The target is ferrous iron transport protein A from an unclassified deltaproteobacterium.

Target sequence: MMKYTPLPTPTVTSNEPIELSSLSVGDAAVITSVIQDSTMRRLQALGFVPGTAIRVIRRAPLGDPTEYELRGTRISLRKNEARRIRIQLSA

Starting nanobody, numbered sequentially along the chain: EVQLVESGGGLVQPGGSLRLSCAASGSIDNIILMAWYRQAPGKGRELVAGILGGGRTLYADSVKGRFTISRDNAKNTLYLQMNSLRPEDTAVYYCAFADVNFDTSLVNHYWGQGTLVTVSS

Predicted complex (target, then binder):
Amino acid sequence: MMKYTPLPTPTVTSNEPIELSSLSVGDAAVITSVIQDSTMRRLQALGFVPGTAIRVIRRAPLGDPTEYELRGTRISLRKNEARRIRIQLSA
Amino acid sequence: EVQLVESGGGLVQPGGSLRLSCAASGSIDNIILMAWYRQAPGKGRELVAGILGGGRTLYADSVKGRFTISRDNAKNTLYLQMNSLRPEDTAVYYCAFADVNFDTSLVNHYWGQGTLVTVSS
């Protein structure tokens, strides 16, 4: 039986925010922030907001767009859109 | 319920090698990170090496070229091969996994108990 032991939160040495566009197929992460402007409000309404789990499902043959899964749906973003979304790795 | 059990620590001379293992019980889906951390006496816990869900690896600068992280998906086991060990590598080494529940977006963190590595003459 494993018991949960309260340990300090792990710290990643390079803790810079990472763009969603930098993830590869099979990666999962949680969104930490979205660059706020009027062009991104629609994406936020679709669930691209801090705290949302996201994973990379597939990339189109020409490398763009990329299909992501969040909140039970799959949504394709162009690289320029995904660059506006920040994620953080943690353990 | 997921349990992580580390093994492979011990006493080794400078320049020597050790291989750490971390066996995970249970099923882990939607992996964010599988990693080794270490904590030397009087210091904070620091990342040593990690593998992302898609397979990319990452390393602390202090261990690049000397340590290699790998996993065996069939055995659900994470490894750290440590070569060219130095006294500064002396620490308790911890296996850690993070995954995310896609229905709730909650991140789960799992930690092993740690295994001591001592590098001394």

Every structure and outcome here is computed, and each statement about binding comes from a prediction of the interface, with nothing measured.

The first step is L52S in the binder's CDR2, where the leucine packs against target L89. Predicted binding is greatly improved, and this design becomes the baseline. S52 hydrogen-bonds to target D27, the pose shifts, and binder R56 gives up its salt bridge to that same aspartate. A small hydroxyl probably suits the spot beside the carboxylate better than a bulky hydrocarbon does, although the new pose may also contribute.

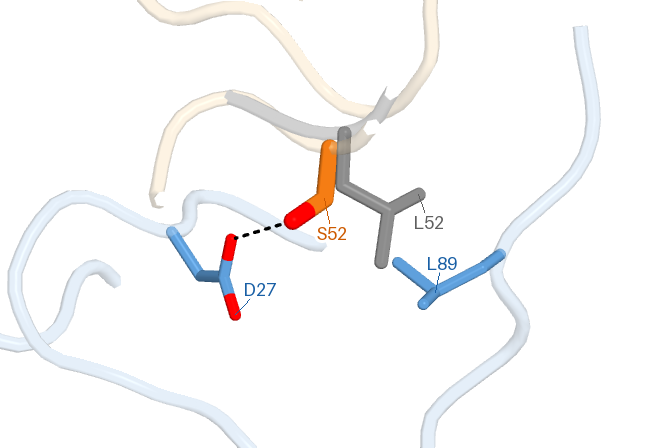
L52S beside target D27 and L89, with the old side chain in gray, the new one in orange and target residues in blue. The close-ups each come from a single predicted structure, whose polar contacts are dashed; the text counts only contacts that most of the models share.

Step 2, S52N, exchanges the serine that bonds to target D27 for another polar residue. The variant scores far below the baseline, and serine stays. The prediction gives no reliable pose. Asparagine can also donate hydrogen bonds, so polarity alone seems insufficient, and the shorter reach of serine may matter.

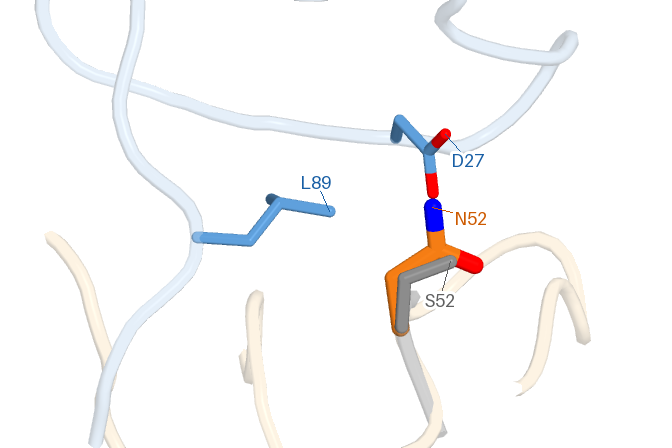
S52N overlaid on the baseline pose, near target D27 and L89.

Step 3 makes the edit F102L in CDR3, where the phenylalanine lies against target A28, A53, I54 and R55. Computed binding goes up, and the edit is carried forward. In a shifted pose, L102 keeps A53, I54 and R55, leaves A28 and reaches E69, while binder S105 now packs on target A53. The smaller, more flexible side chain may let the loop settle more closely onto this strand of the target.

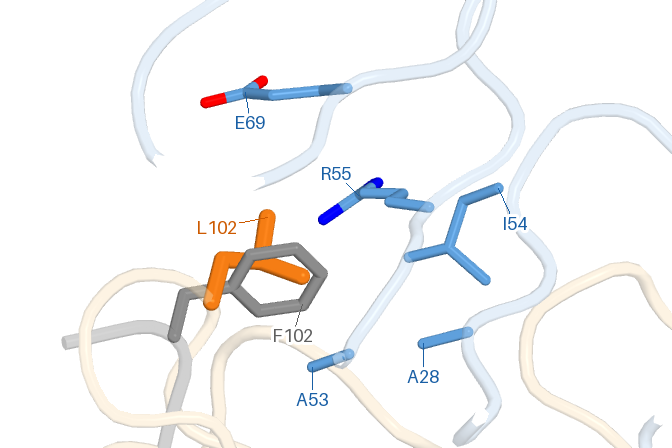
F102L with target A28, A53, I54, R55 and E69.

In step 4, G54Y adds a ring to a CDR2 glycine whose backbone hydrogen-bonds to target D27. The edit is predicted to be very harmful and is dropped. Y54 itself finds plenty to touch, packing on target I18, L23, D27, A29, I87 and L89 and bonding to the backbone of Q88 and L89. But the pose moves, and despite some new packing elsewhere, the binder loses the bond from S52 to target D27, along with the contacts of I32 with target L89 and of L33 with target A91. The tyrosine appears to win its contacts at the expense of a better arrangement.

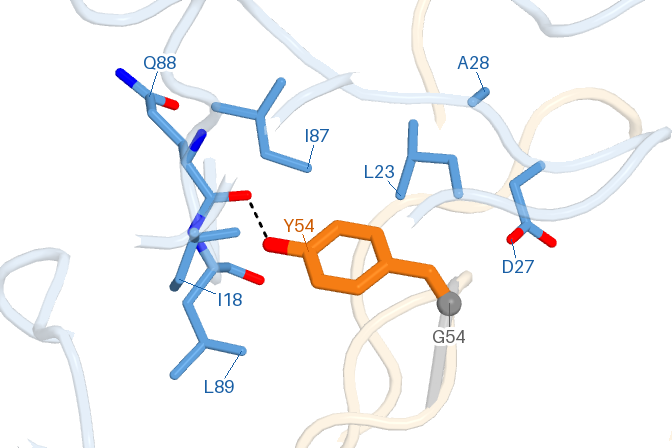
G54Y among target I18, L23, D27, A28, I87, Q88 and L89, with the old binder overlaid on the new pose.

Step 5 combines G53F and G55R. Binder G53 only grazes target G26 and D27, and G55 only grazes D27. The pair is predicted to bind worse, so both glycines remain. F53 packs on target G26 and bonds to D27 through its backbone, while R55 of the binder finds no stable partner. Binder R45 and R56 pick up target L7 and I18, respectively. These added contacts do not explain the decline. Losing glycines may strain the loop, but neither edit can be singled out.

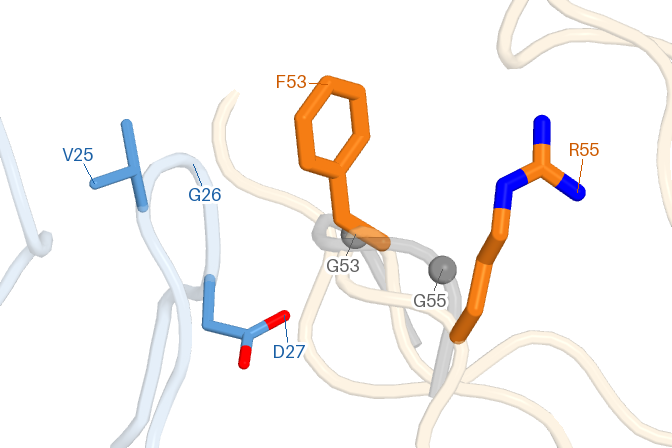
G53F and G55R next to target V25, G26 and D27.

Step 6 pairs N30Q in CDR1 with S105W in CDR3. Binder N30 hydrogen-bonds to target R55, while S105 bonds to the backbone of target G51 and A53 and packs on T52 and A53. Predicted binding is improved, and both edits enter the baseline. Q30 keeps the bond to R55, adds one to the backbone of target G26, and packs on A28 and R55. W105 spreads across target A53, R55, E69, L70, R71 and G72.

The pose shifts as well. Binder I32 gains target A28 and A29, and L33 gains L89, while binder L102 lets go of A53, I54 and E69. Glutamine's extra reach and tryptophan's broad ring, which can lie on the aliphatic parts of charged side chains, are both plausible contributors, and this step cannot separate them.

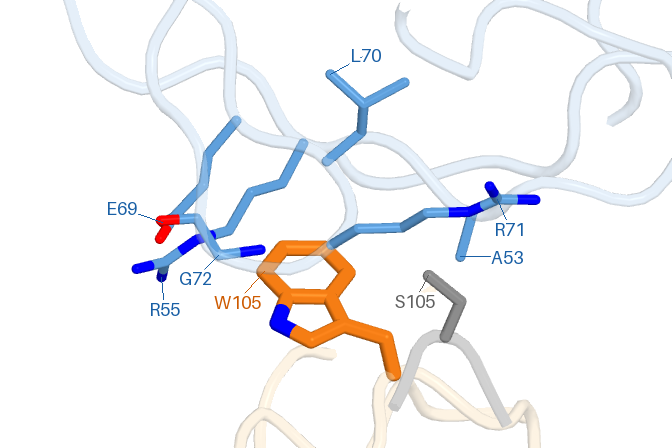
S105W with target A53, R55, E69, L70, R71 and G72, the old binder overlaid on the new pose.

Step 7 is A98S, at a CDR3 alanine that rests on target A91. Predicted binding is essentially unchanged, and the baseline keeps alanine. S98 preserves the packing and adds a hydrogen bond to the backbone of target S90. That bond may only repay the cost of taking the hydroxyl out of water.

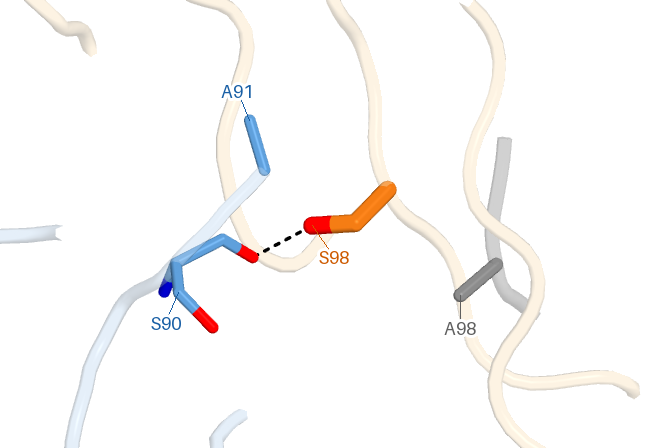
A98S beside target S90 and A91.

Step 8 returns to the binder glycine whose backbone bonds to target D27, this time with G54K. Computed binding goes down sharply, and the edit is discarded. No pose is dependable enough to read contacts from. A lysine near an aspartate might look attractive, but the results for lysine and tyrosine together suggest that this turn has little room for a long side chain, or needs a backbone shape that glycine adopts most easily.

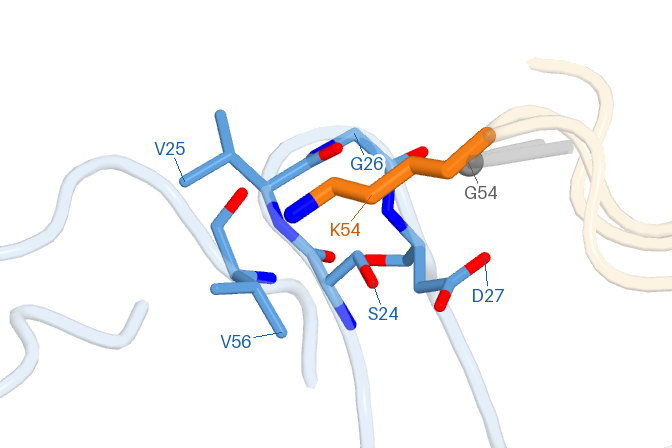
G54K overlaid on the baseline pose, near target S24, V25, G26, D27 and V56.

Step 9 tries L102Y, where the binder's leucine now touches only target R55. The variant is predicted to bind much worse, and leucine is retained. The model cannot place the binder with confidence. Since leucine also outscores phenylalanine in step 3, an aromatic ring may be too bulky or rigid for this position.

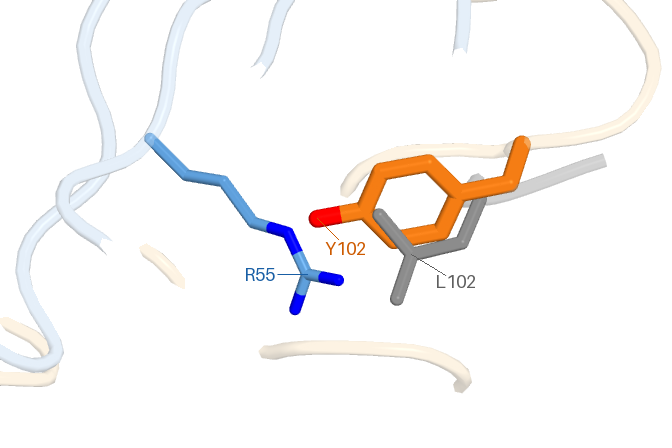
L102Y overlaid on the baseline pose, beside target R55.

Step 10 brings together S52G and G53R. Binder S52 bonds to target D27 and by now also packs on L89, while G53 makes only glancing contact with target G26 and D27. The result scores far below the baseline, and neither edit is kept. The pose is uncertain. Removing the serine hydroxyl and crowding the turn with arginine could each be responsible.

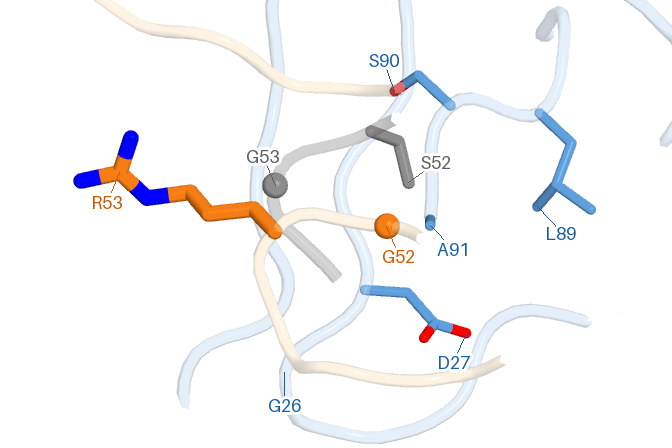
S52G and G53R with target G26, D27, L89, S90 and A91.

In step 11, S52L restores the original leucine in place of the serine that contacts target D27 and L89, and D99T changes a CDR3 residue with no lasting target contact. Predicted binding is heavily reduced, leaving the baseline as it is. No convincing pose emerges. Loss of the bond to D27 would agree with step 1, although an effect of D99T on the shape of CDR3 cannot be excluded.

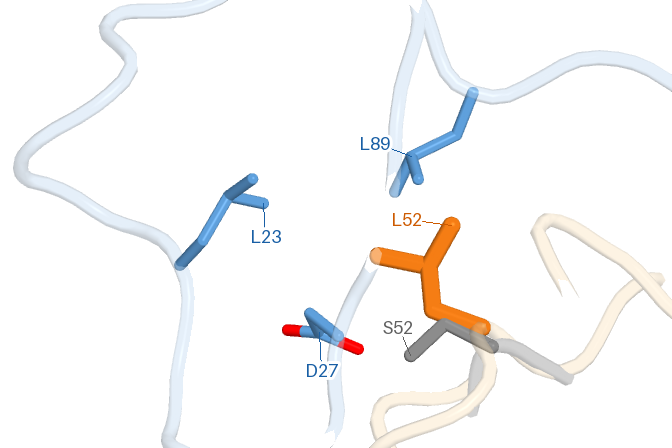
S52L overlaid on the baseline pose, near target L23, D27 and L89.

Step 12 makes G53T alone, at the binder glycine that skims target G26 and D27. It is predicted to be strongly harmful and is not adopted. The binder has no well-defined position on the target. With no second edit involved, this shows that a residue can matter while hardly touching the target, probably because it shapes the loop that presents S52 and G54.

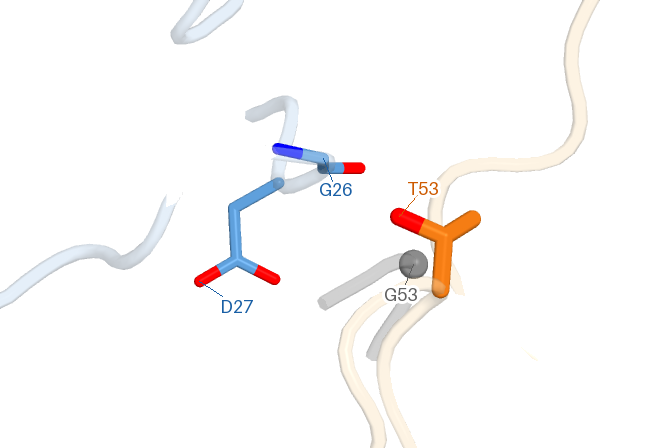
G53T overlaid on the baseline pose, beside target G26 and D27.

Step 13 is H109V in CDR3. The histidine packs on A91, the last residue of the target chain, and hydrogen-bonds to its backbone. Computed binding goes down by a wide margin, so histidine stays. There is no trustworthy pose to inspect, but valine is shorter and has no polar group, and it presumably cannot hold the chain end in the same way.

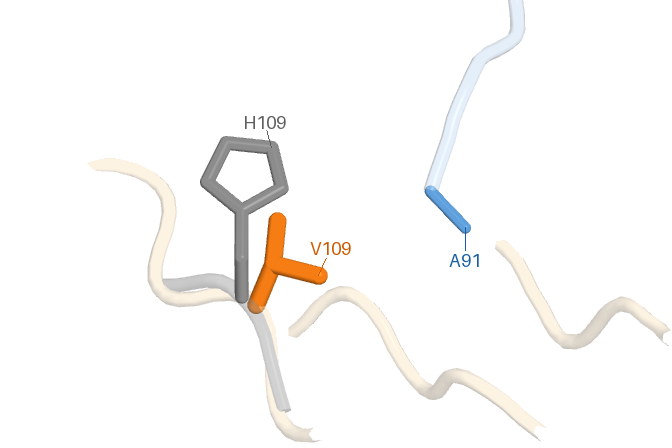
H109V overlaid on the baseline pose, next to target A91.

Step 14, W105N, replaces the binder tryptophan that covers target A53, R55 and E69 through G72. The variant is predicted to bind worse and is set aside. N105 behaves much like the earlier serine, packing on target T52 and A53 and bonding to the A53 backbone. The pose shifts, and binder L102 regains target A53, I54 and E69. Meanwhile binder Q30 loses target G26 and A28, and I32 loses A28. Because Q30 is still present, this supports a real contribution from tryptophan, which seems to favor a pose that also brings CDR1 against the target.

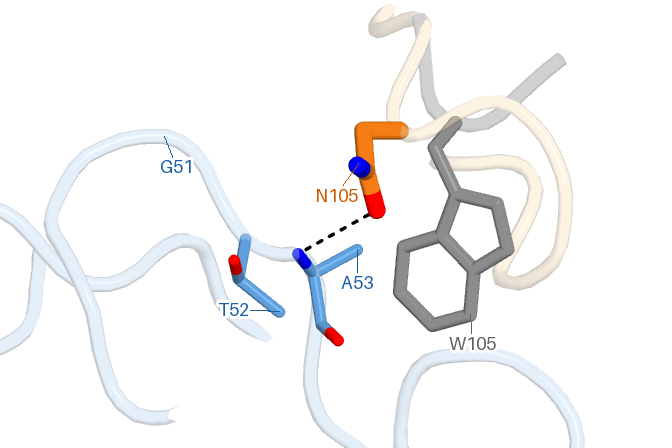
W105N with target G51, T52 and A53, the old binder overlaid on the new pose.

Step 15 puts G53N at the binder position that brushes target G26 and D27. It scores far below the baseline, and glycine is kept. The placement of the binder is unreliable. Asparagine often substitutes for glycine in turns, yet every variant that replaces G53 fares worse. Bulk alone is an unlikely explanation, since the phenylalanine variant of step 5 still finds a pose, so the loop may depend on glycine's backbone freedom.

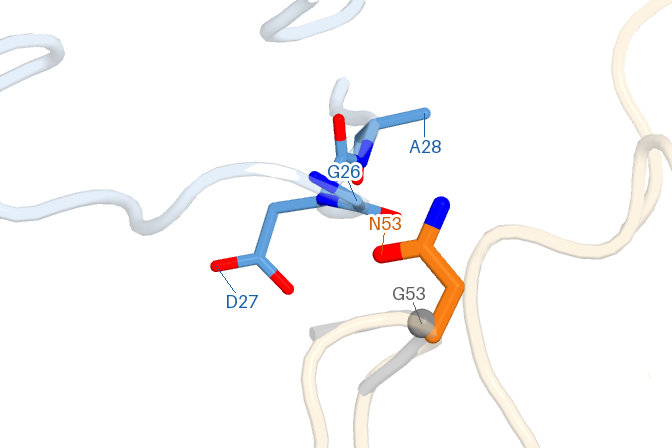
G53N overlaid on the baseline pose, near target G26, D27 and A28.

Step 16 combines Y59T and H109F. Binder Y59 packs on target T11 and forms a backbone-to-backbone hydrogen bond with V12, while H109 packs on and bonds to target A91. Predicted binding is greatly reduced, and both edits are dropped. The model settles on no clear pose. Phenylalanine, like valine, cannot make the histidine's side-chain hydrogen bond, but the loss of the tyrosine ring could matter too.

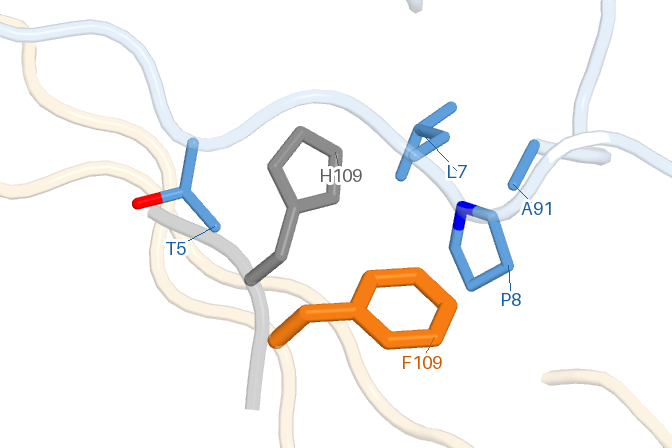
H109F with target T5, L7, P8 and A91.

Step 17 makes I31K and L33Y in CDR1. Binder I31 lightly contacts target G26 and A28, and L33 packs along target L89, S90 and A91. The pair is predicted to be very harmful, and the baseline stands. No credible pose results. Tyrosine may crowd the target's tail, or lysine may be unwelcome near target R55, and the two effects cannot be told apart.

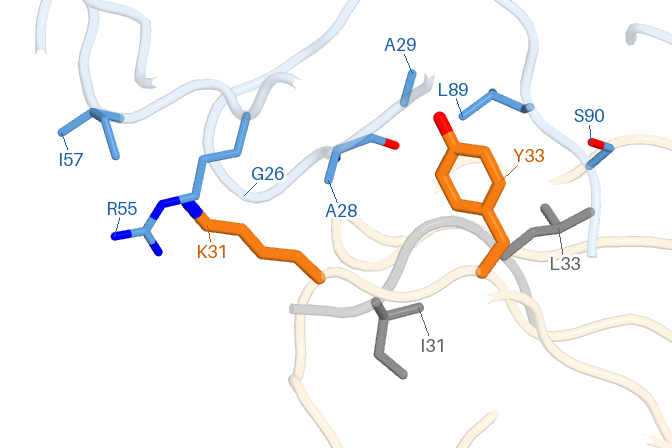
L33Y and I31K overlaid on the baseline pose, among target G26, A28, A29, R55, I57, L89 and S90.

The best design overall is the one from step 6, carrying N30Q, L52S, F102L and S105W. It is predicted to bind far better than the starting nanobody, with a confidently modelled interface.

Final sequence: EVQLVESGGGLVQPGGSLRLSCAASGSIDQIILMAWYRQAPGKGRELVAGISGGGRTLYADSVKGRFTISRDNAKNTLYLQMNSLRPEDTAVYYCAFADVNLDTWLVNHYWGQGTLVTVSS

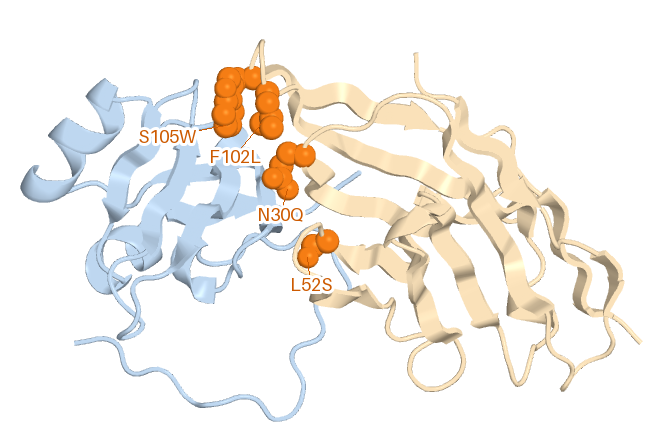
The final complex, with the target in pale blue, the binder in pale orange and side chains that differ from the start as orange spheres.

Against this target, the predictions favor a compact CDR2 turn at target D27. Binder position 52 does best as serine, which donates a hydrogen bond to the aspartate, and positions 53 and 54 do best as glycine, with G54 bonding through its backbone. The target surface formed by A53, R55 and E69 through G72 favors a broad aromatic residue at binder position 105 and leucine rather than a ring at 102. Binder Q30 links target G26 and R55 in the model, although its benefit is never isolated.

The target's tail, L89 to A91, is held by nonpolar packing from binder I32, L33, Y37 and A98, with serine tolerated at 98. Binder H109 adds a hydrogen bond there, and the predictions favor keeping it. Binder L58, Y59, D61 and K64 contact target T11 to T13, but none is tested alone.

The changes that the predictions disfavor are larger residues at binder positions 52 to 54, aromatic rings at 102, a small polar residue at 105 and purely nonpolar replacements at 109. Extra contacts are no guarantee of better computed binding, especially when they come with a pose that breaks the bond from S52 to target D27.